The target is a plasmid stabilization protein from Verrucomicrobiales: MKSVYSEQFQAELCCVTGRYGLDGKDLSRRFVQAVESASLGVQQDPLRHRVFDGRVRRCLVRGFPYIIYYLVEGDLIYFGALLHSARHPEAYRQYFADL

The starting binder is a nanobody (VHH): QLQLVETGGGLVKPGGSLRLSCVVSGFGFDLLPIAWVRQAPGKELEWVSSIYPSGGRTYYEDSVKGRFTISTDNAKNTLYLQMSSLKPEDTAVYYCARQLSREGLYDYWGQGTQVTVSS

The two are predicted to dock like this:
């Protein structure tokens, strides 16, 4: 399986780590590690999480109030959005509009 | 765990060119941007350029725009900094580092490679 991270996913990850970094570099590192672990878990079993909406799946970032939204197409995993769990339930849709 | 190793530094005359390489091993090469950051003698760390390996989006500090080009070879987990029109003020130790935030937070660093621009 090949993985691709959207520009928005990468920008949000940098933004959130910057915010957690204000409270200390250790919290930023733990957040990145949690995202890495979730991403690796999806890559090892891309169909484990059921489809949430249309073709989009989601998984929680363990220990943090963030959700990874992704889809699987052929041998590709597209990580389209990383969003705070308190965001509107449909906020992820804009990050999949060009698919 | 990421490991980053810089190579390609050296002595070069003003106006010359040099290509730096950063070989990245471990998981997370394409998750976050990777940056070149430099430190001239007696000065603070200065961000130079960043690239998102997934998608290839690039950013440059104003003083290097048009002279430096950052790029990746994702098959080799390697990024490059092509430096041209080098000036004495580009003399520094150049590091590659994985960038956690735009405010200059980094979680993994290479050991650095020395670039000296001198007659």
């Amino acid at each position: 399986m090949k993985s691709v991270y959207s520009e928005q996913f990468q920008a949000e990850l940098c933004c959130v780590t910057g915010r957690y970094g204000l409270d200390g570099k250790d919290l930023s590192r733990r957040f990145v590690q949690a995202v890495e672990s979730a991403s690796l878990g999806v890559q090892q079993d891309p169909l484990r999480h059921r489809v949430f909406d249309g073709r989009v799946r989601r998984c929680l970032v363990r220990g943090f109030p963030y959700i990874i939204y992704y889809l699987v197409e052929g041998d590709l995993i597209y990580f389209g959005a990383l969003l705070h769990s308190a965001r509107h339930p449909e906020a992820y849709r804009q990050y999949f509009a060009d698919l | 765990q990421l490991q980053l190793v810089e190579t390609g530094g050296g002595l070069v005359k003003p106006g010359g060119s040099l290509r730096l390489s950063c070989v990245v091993s471990g998981f997370g090469f394409d998750l976050l941007p990777i940056a070149w950051v430099r430190q001239a003698p007696g000065k603070e760390l200065e961000w130079v350029s960043s690239i998102y390996p997934s998608g290839g989006r690039t950013y440059y500090e104003d003083s290097v725009k048009g002279r430096f080009t950052i790029s990746t070879d994702n098959a080799k987990n390697t990024l490059y900094l092509q430096m041209s029109s080098l000036k004495p003020e580009d003399t520094a130790v150049y590091y590659c580092a994985r960038q956690l935030s735009r405010e200059g937070l980094y979680d993994y660093w290479g050991q650095g490679t020395q670039v000296t621009v001198s007659s």

The site is a mostly helical surface of the target, edged by a strand carrying Y5. It combines nonpolar side chains (L13, C14, V32, L40) with polar ones (Q10, T17) and the acids E7 and E36.

The starting binder lays CDR1 across the nonpolar patch, while CDR2 meets target Y5, E7 and Q10, and CDR3 reaches target T17, K25 and E36. Numbering runs sequentially along each chain and follows no antibody scheme.

All structures and binding effects described here are predicted rather than measured. Each round makes replacements in the best binder so far, called the reference, and is judged against it.

## Round 1: R98E

R98E is computed to be strongly unfavorable. In CDR3, R98 forms a salt bridge with target E36, and the glutamate variant cannot be placed reliably on the target. The likely reason is that an attractive charge pair becomes a repulsive one.

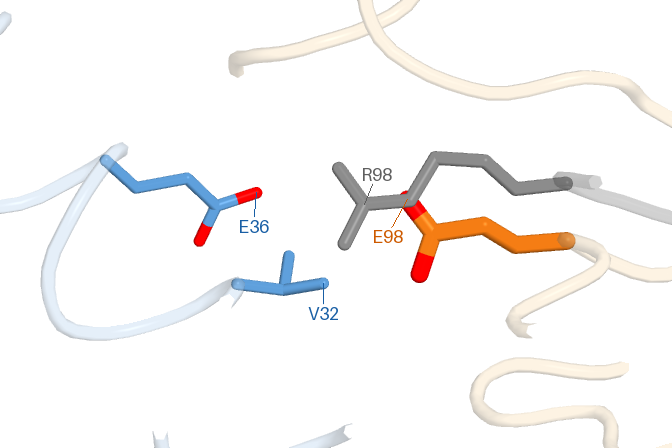
R98E is shown with the old side chain in gray, the new one in orange, and target V32 and E36 in blue. Throughout, dashed lines are the polar contacts of just the one model drawn; some don't hold up in repeat predictions, and the text doesn't count them.

## Round 2: D107S

The replacement D107S is computed to be unfavorable. D107, also in CDR3, only grazes target K25, R29 and V32, yet serine leaves the binding geometry uncertain. The acid may complement the positive charges of target K25 and R29 without forming a close salt bridge.

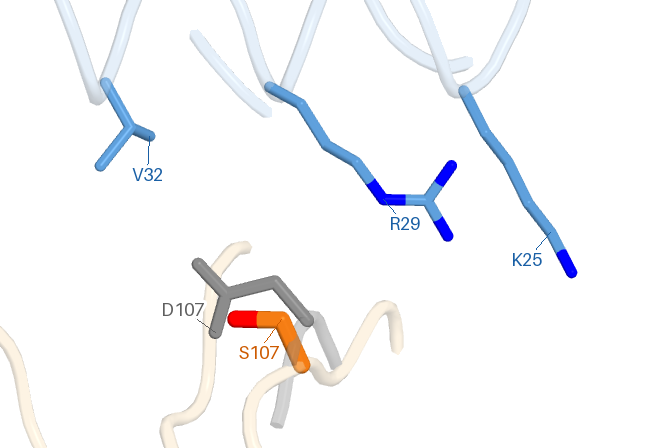
D107S is shown beside target K25, R29 and V32.

## Round 3: L100D

For L100D, the computed effect is highly unfavorable. L100 in CDR3 hydrogen-bonds through its backbone to target T17, and no dependable arrangement emerges with aspartate. Since aspartate has the same backbone, the trouble probably lies in bringing a charge close to nonpolar target V32.

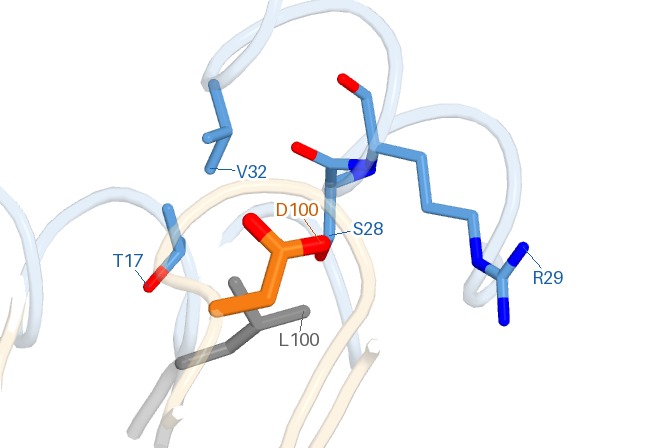
L100D is laid onto the reference pose, near target T17, S28, R29 and V32.

## Round 4: L100Q/S101L

Together, L100Q/S101L are computed to be very unfavorable. In the reference, the L100 backbone bonds to target T17, while S101 brushes target C14, T17 and G18. The variant's placement is unclear. Added polarity at 100 or added bulk at 101 could be responsible.

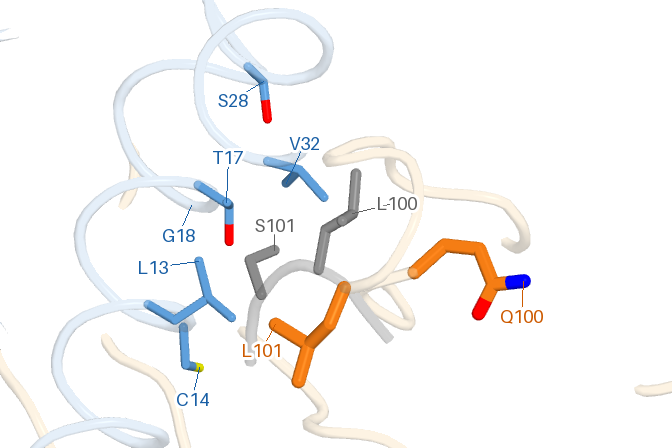
L100Q/S101L appears with target L13, C14, T17, G18, S28 and V32.

## Round 5: D107Y

D107Y is computed to be strongly unfavorable, more so than serine. The light contacts with target K25, R29 and V32 give way to an uncertain complex. Both replacements remove the negative charge, and the large ring may also be hard to accommodate. The starting design remains the reference.

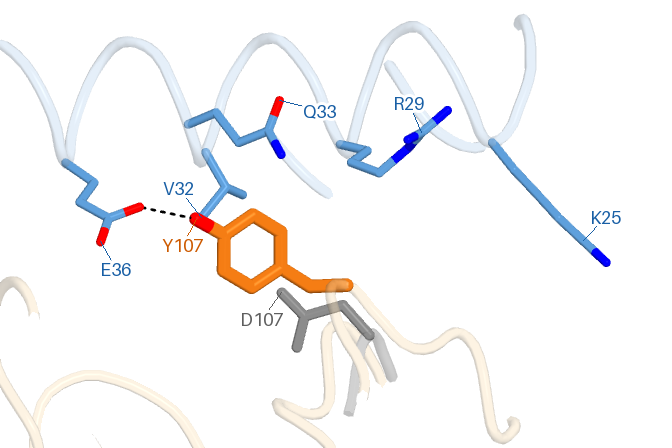
D107Y is drawn with target K25, R29, V32, Q33 and E36.

## Round 6: L31F

L31F is computed to be favorable and enters the reference. In CDR1, leucine rests against target Y5, L13 and E36. Phenylalanine keeps those contacts and also reaches target F9 and V35, which suggests that it fills this largely nonpolar space more completely.

Nearby, binder D30 gains a hydrogen bond to the backbone of target Y5, and binder Y52 and S54 meet target A11 and S6, respectively. Binder L32 loses target V32, and the backbone of binder Y106 loses its hydrogen bond to target K25.

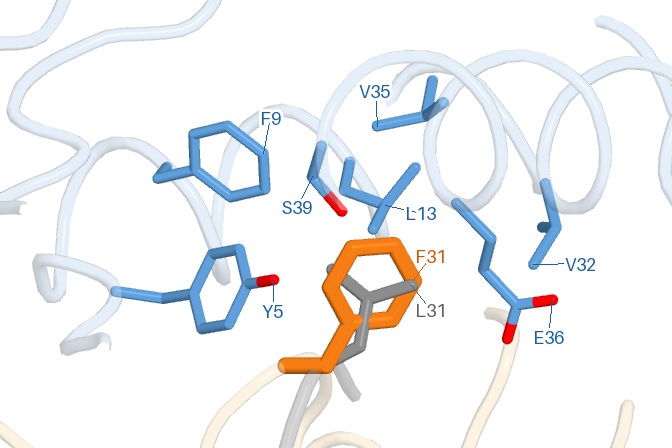
L31F is shown among target Y5, F9, L13, V35 and E36.

## Round 7: S54M/R98K

The pair S54M/R98K is computed to be highly unfavorable. S54 in CDR2 hydrogen-bonds to the backbone of target Y5 and touches target S6, while R98 pairs with target E36. The variant has no reliable placement. Methionine lacks serine's hydroxyl, and lysine keeps arginine's charge but not its reach or geometry, so either change could matter.

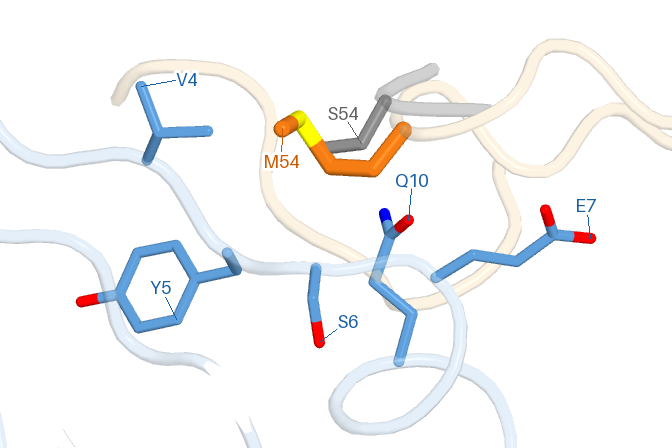
S54M is laid onto the reference pose, beside target V4, Y5, S6, E7 and Q10.

## Round 8: R57Y

A large unfavorable effect is computed for R57Y. This CDR2 arginine forms a salt bridge with target E7, whereas tyrosine merely lies against it. Binder D30 also loses its hydrogen bonds to target Y5 and Q10. Contacts with target V32 and K25 return, but apparently cannot make up for the lost polar interactions.

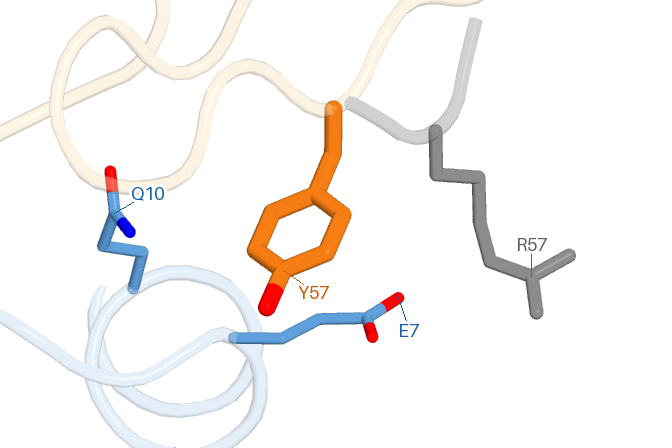
R57Y appears next to target E7 and Q10.

## Round 9: D30L

D30L is computed to be very unfavorable. Leucine at this CDR1 position still leans on target Y5, but the hydrogen bonds to the target Y5 backbone and to target Q10 disappear, and binder F31 loses target V35. Despite gains elsewhere, the strand edge seems to need a polar partner.

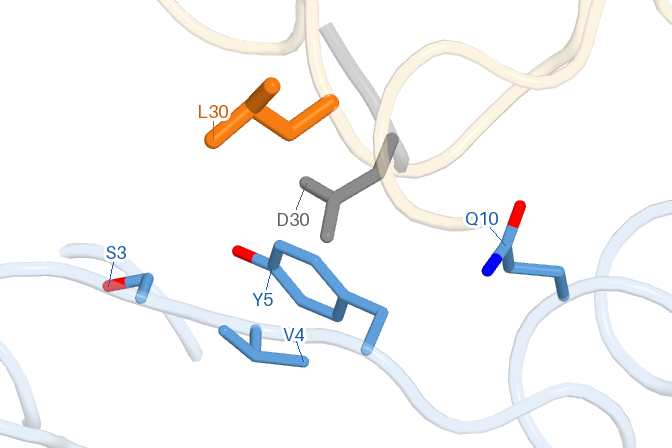
D30L is shown with target S3, V4, Y5 and Q10.

## Round 10: L32N/G55A

With L32N/G55A, the computed outcome is strongly unfavorable. L32 in CDR1 covers target L13 and C14, and G55 in CDR2 just reaches target E7. How the variant would sit is unresolved. A small polar amide may suit the nonpolar patch poorly, or alanine may strain a loop that relies on glycine's flexibility.

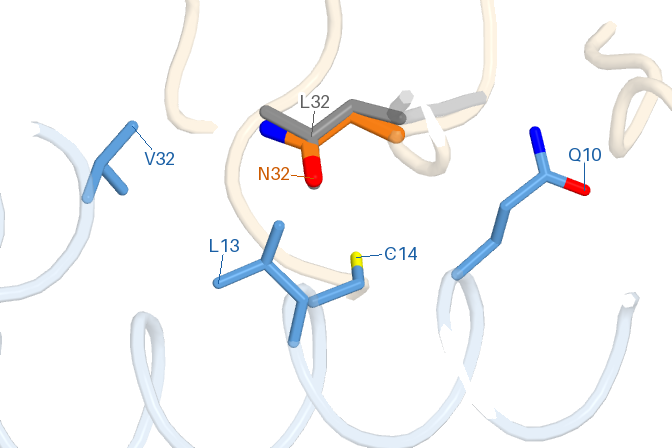
L32N is laid onto the reference pose, with target Q10, L13, C14 and V32.

## Round 11: L32Y

L32Y is computed to be favorable, and it joins F31 in the reference. Tyrosine keeps leucine's contacts with target L13 and C14, extends to target V32 and hydrogen-bonds to target T17. A ring tipped with a hydroxyl plausibly matches a nonpolar patch with a polar rim.

Elsewhere, binder F31, S54 and R57 gain packing against target S39, Y5 and E7, respectively. The bond from binder D30 to the target Y5 backbone is lost, as are contacts with target A11 and S6.

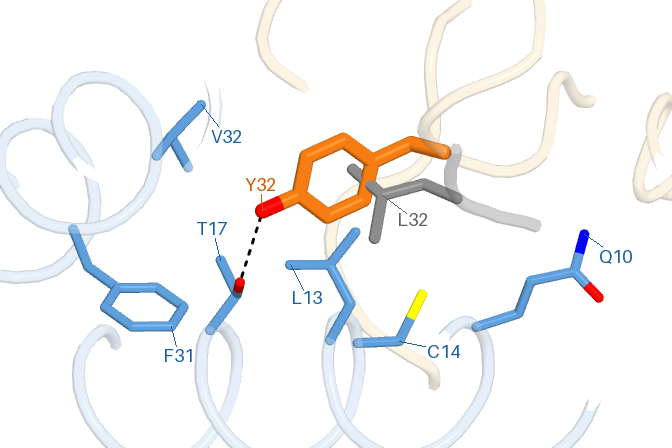
L32Y is drawn among target Q10, L13, C14, T17, F31 and V32.

## Round 12: D30N/F31L

The combination D30N/F31L is computed to be favorable, and both replacements are carried forward. N30 stays against target Y5 and adds a hydrogen bond to the backbone of target S3, perhaps because an amide can donate hydrogen bonds where a carboxylate cannot.

Back at leucine, position 31 gives up target F9 and S39 but holds target Y5, L13, V35 and E36, while binder F27 picks up target S39. Neither replacement is tested alone in this reference, so the gain belongs to the pair.

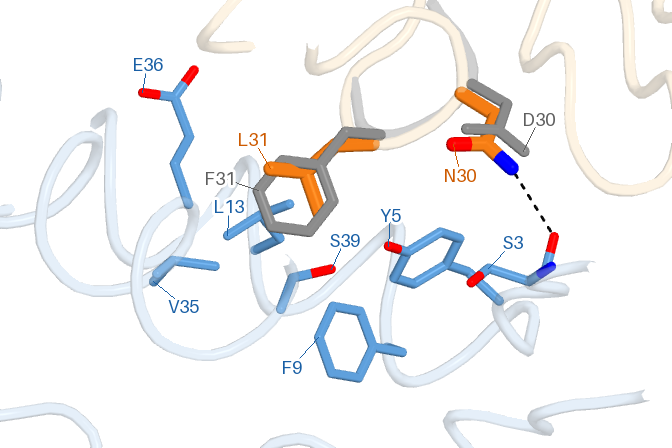
D30N/F31L appears with target S3, Y5, F9, L13, V35, E36 and S39.

## Round 13: Y32M

Y32M is computed to be highly unfavorable. Methionine retains target L13 and V32 but loses target C14 and T17, including the hydrogen bond. CDR3 gains contacts with target K25, and binder L100 trades packing against target T17 for a backbone hydrogen bond. A flexible nonpolar chain appears to be a poor substitute for the ring and its hydroxyl.

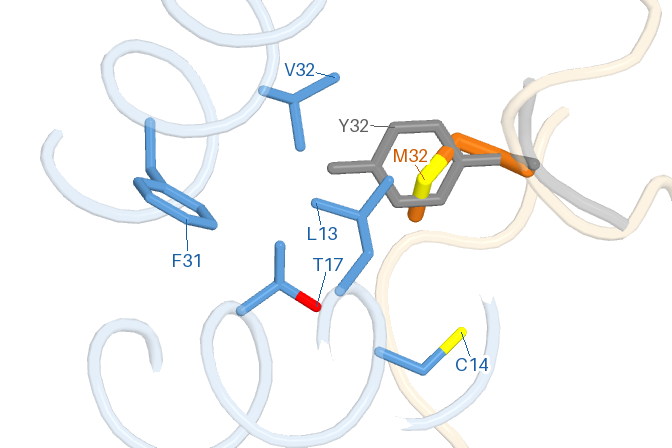
Y32M is shown against target L13, C14, T17, F31 and V32.

## Round 14: Y32L

The reversion Y32L is also computed to be strongly unfavorable. Like methionine, leucine reaches only target L13 and V32. Binder F27 and L31 also lose target S39 and V35, respectively. This supports the inference that tyrosine helps by spanning the patch all the way to target T17.

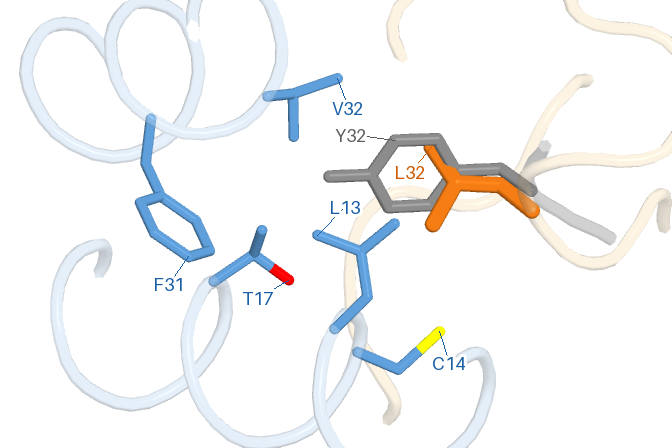
Y32L is drawn with target L13, C14, T17, F31 and V32.

## Round 15: Y52F

For Y52F, the computed effect is unfavorable. Tyrosine in CDR2 lies against target Q10, and phenylalanine keeps that contact while adding target C14. The contacts do not explain why removing the hydroxyl is costly.

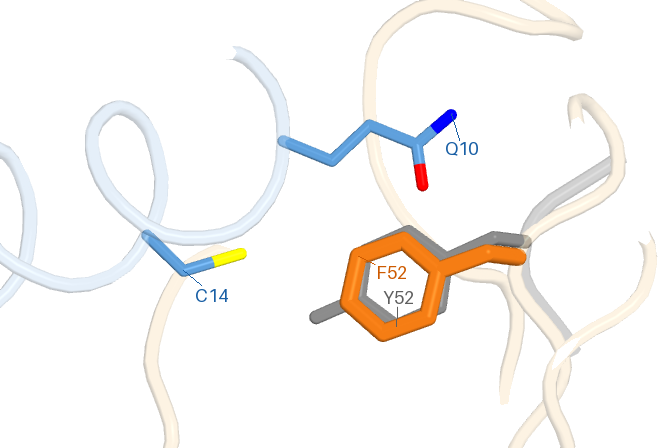
Y52F appears beside target Q10 and C14.

## Round 16: L100W

L100W is computed to be very unfavorable. In the current reference, L100 nestles against target T17 and V32, whereas the tryptophan variant finds no convincing fit. The indole is probably too large for this space.

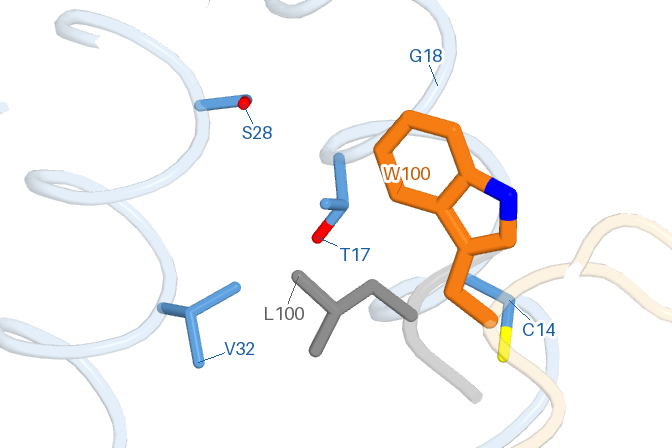
L100W is shown with target C14, T17, G18, S28 and V32.

## Round 17: L100F/D107L

A strongly unfavorable result is computed for L100F/D107L. In the reference, L100 contacts target T17 and V32, and D107 skims target V32. The variant's geometry is uncertain. Extra bulk at 100 and lost charge at 107 both echo earlier rounds, but their effects cannot be separated.

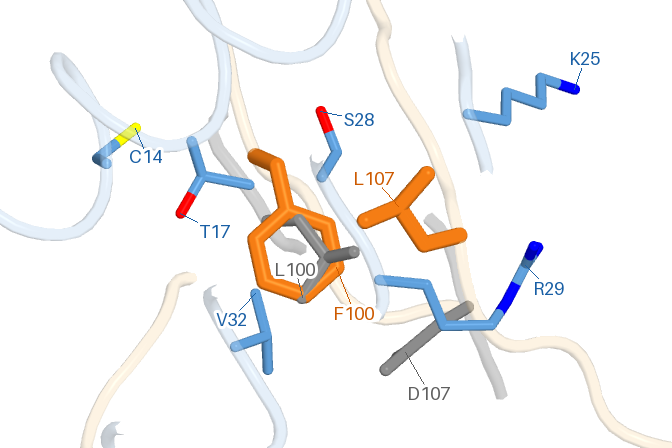
L100F/D107L is drawn with target C14, T17, K25, S28, R29 and V32.

## Round 18: Y52S

Y52S is computed to be unfavorable. Serine hardly reaches target Q10, where the ring rests in the reference. In CDR1, binder F27 also loses target E36, S39 and L40, with binder F29 taking over the last of these. Tyrosine may therefore help set the binder's orientation as well as providing local contact.

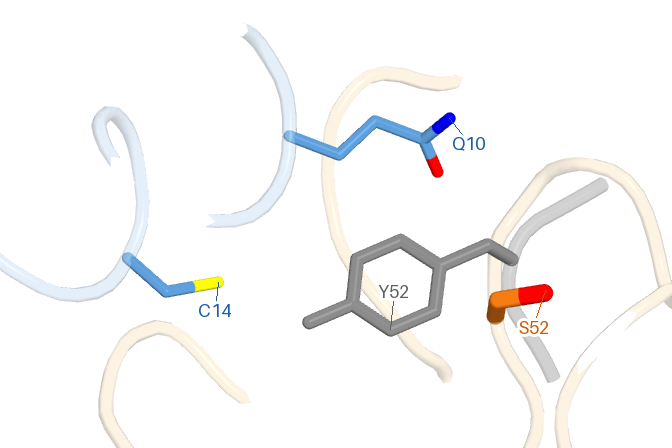
Y52S is shown near target Q10 and C14.

## Round 19: R98Y

The computed effect of R98Y is highly unfavorable. Tyrosine cannot reproduce arginine's salt bridge with target E36, and the variant cannot be positioned with confidence. Every variant lacking R98 fares badly, consistent with a need for this charge pair.

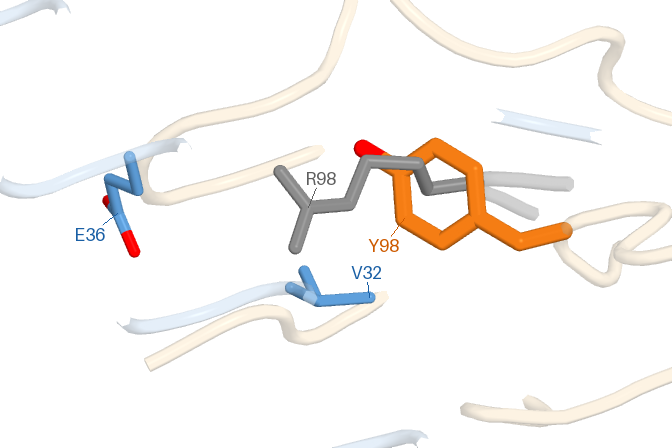
R98Y appears with target V32 and E36.

## The resulting design

The best design overall is the reference from round 12: QLQLVETGGGLVKPGGSLRLSCVVSGFGFNLYPIAWVRQAPGKELEWVSSIYPSGGRTYYEDSVKGRFTISTDNAKNTLYLQMSSLKPEDTAVYYCARQLSREGLYDYWGQGTQVTVSS

It differs from the start by D30N/L32Y, since position 31 has returned to leucine. Its predicted binding is far more favorable than that of the starting design, and its interface is modelled with confidence.

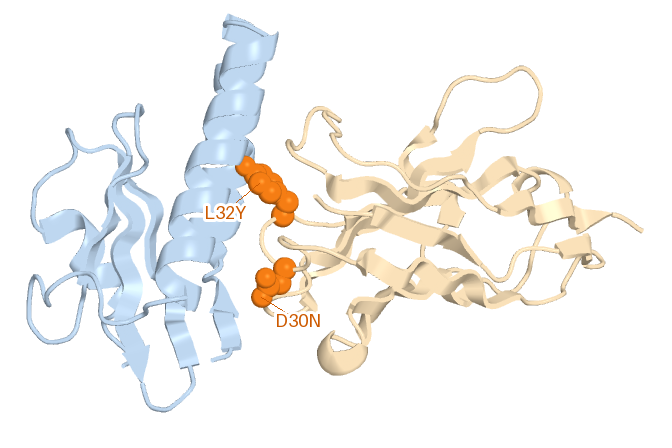
The whole final complex is shown with the target in pale blue, the binder in pale orange and the D30N/L32Y side chains as orange spheres.

## What this target wants

The predictions favor a CDR1 that covers the nonpolar helical surface and hydrogen-bonds at its edges. Tyrosine at binder position 32 is the clearest preference, spanning target L13, C14 and V32 and bonding to target T17. Position 31 takes a hydrophobic side chain, with phenylalanine preferred in the starting design and leucine doing well alongside N30. Position 30 favors a polar group that can bond to the target's strand. Binder F27 and P33 add packing, though neither is varied here.

Around this core, the predictions favor binder R57 and R98 opposite target E7 and E36, a medium-sized nonpolar leucine at 100, tyrosine at 52 and aspartate at 107. Binder S54 bonds to the strand, but its contribution is never isolated. The predictions argue against removing either salt bridge, putting leucine at 30, giving up the tyrosine at 32, placing an acid or a large ring at 100, or treating the lightly contacting D107 as dispensable.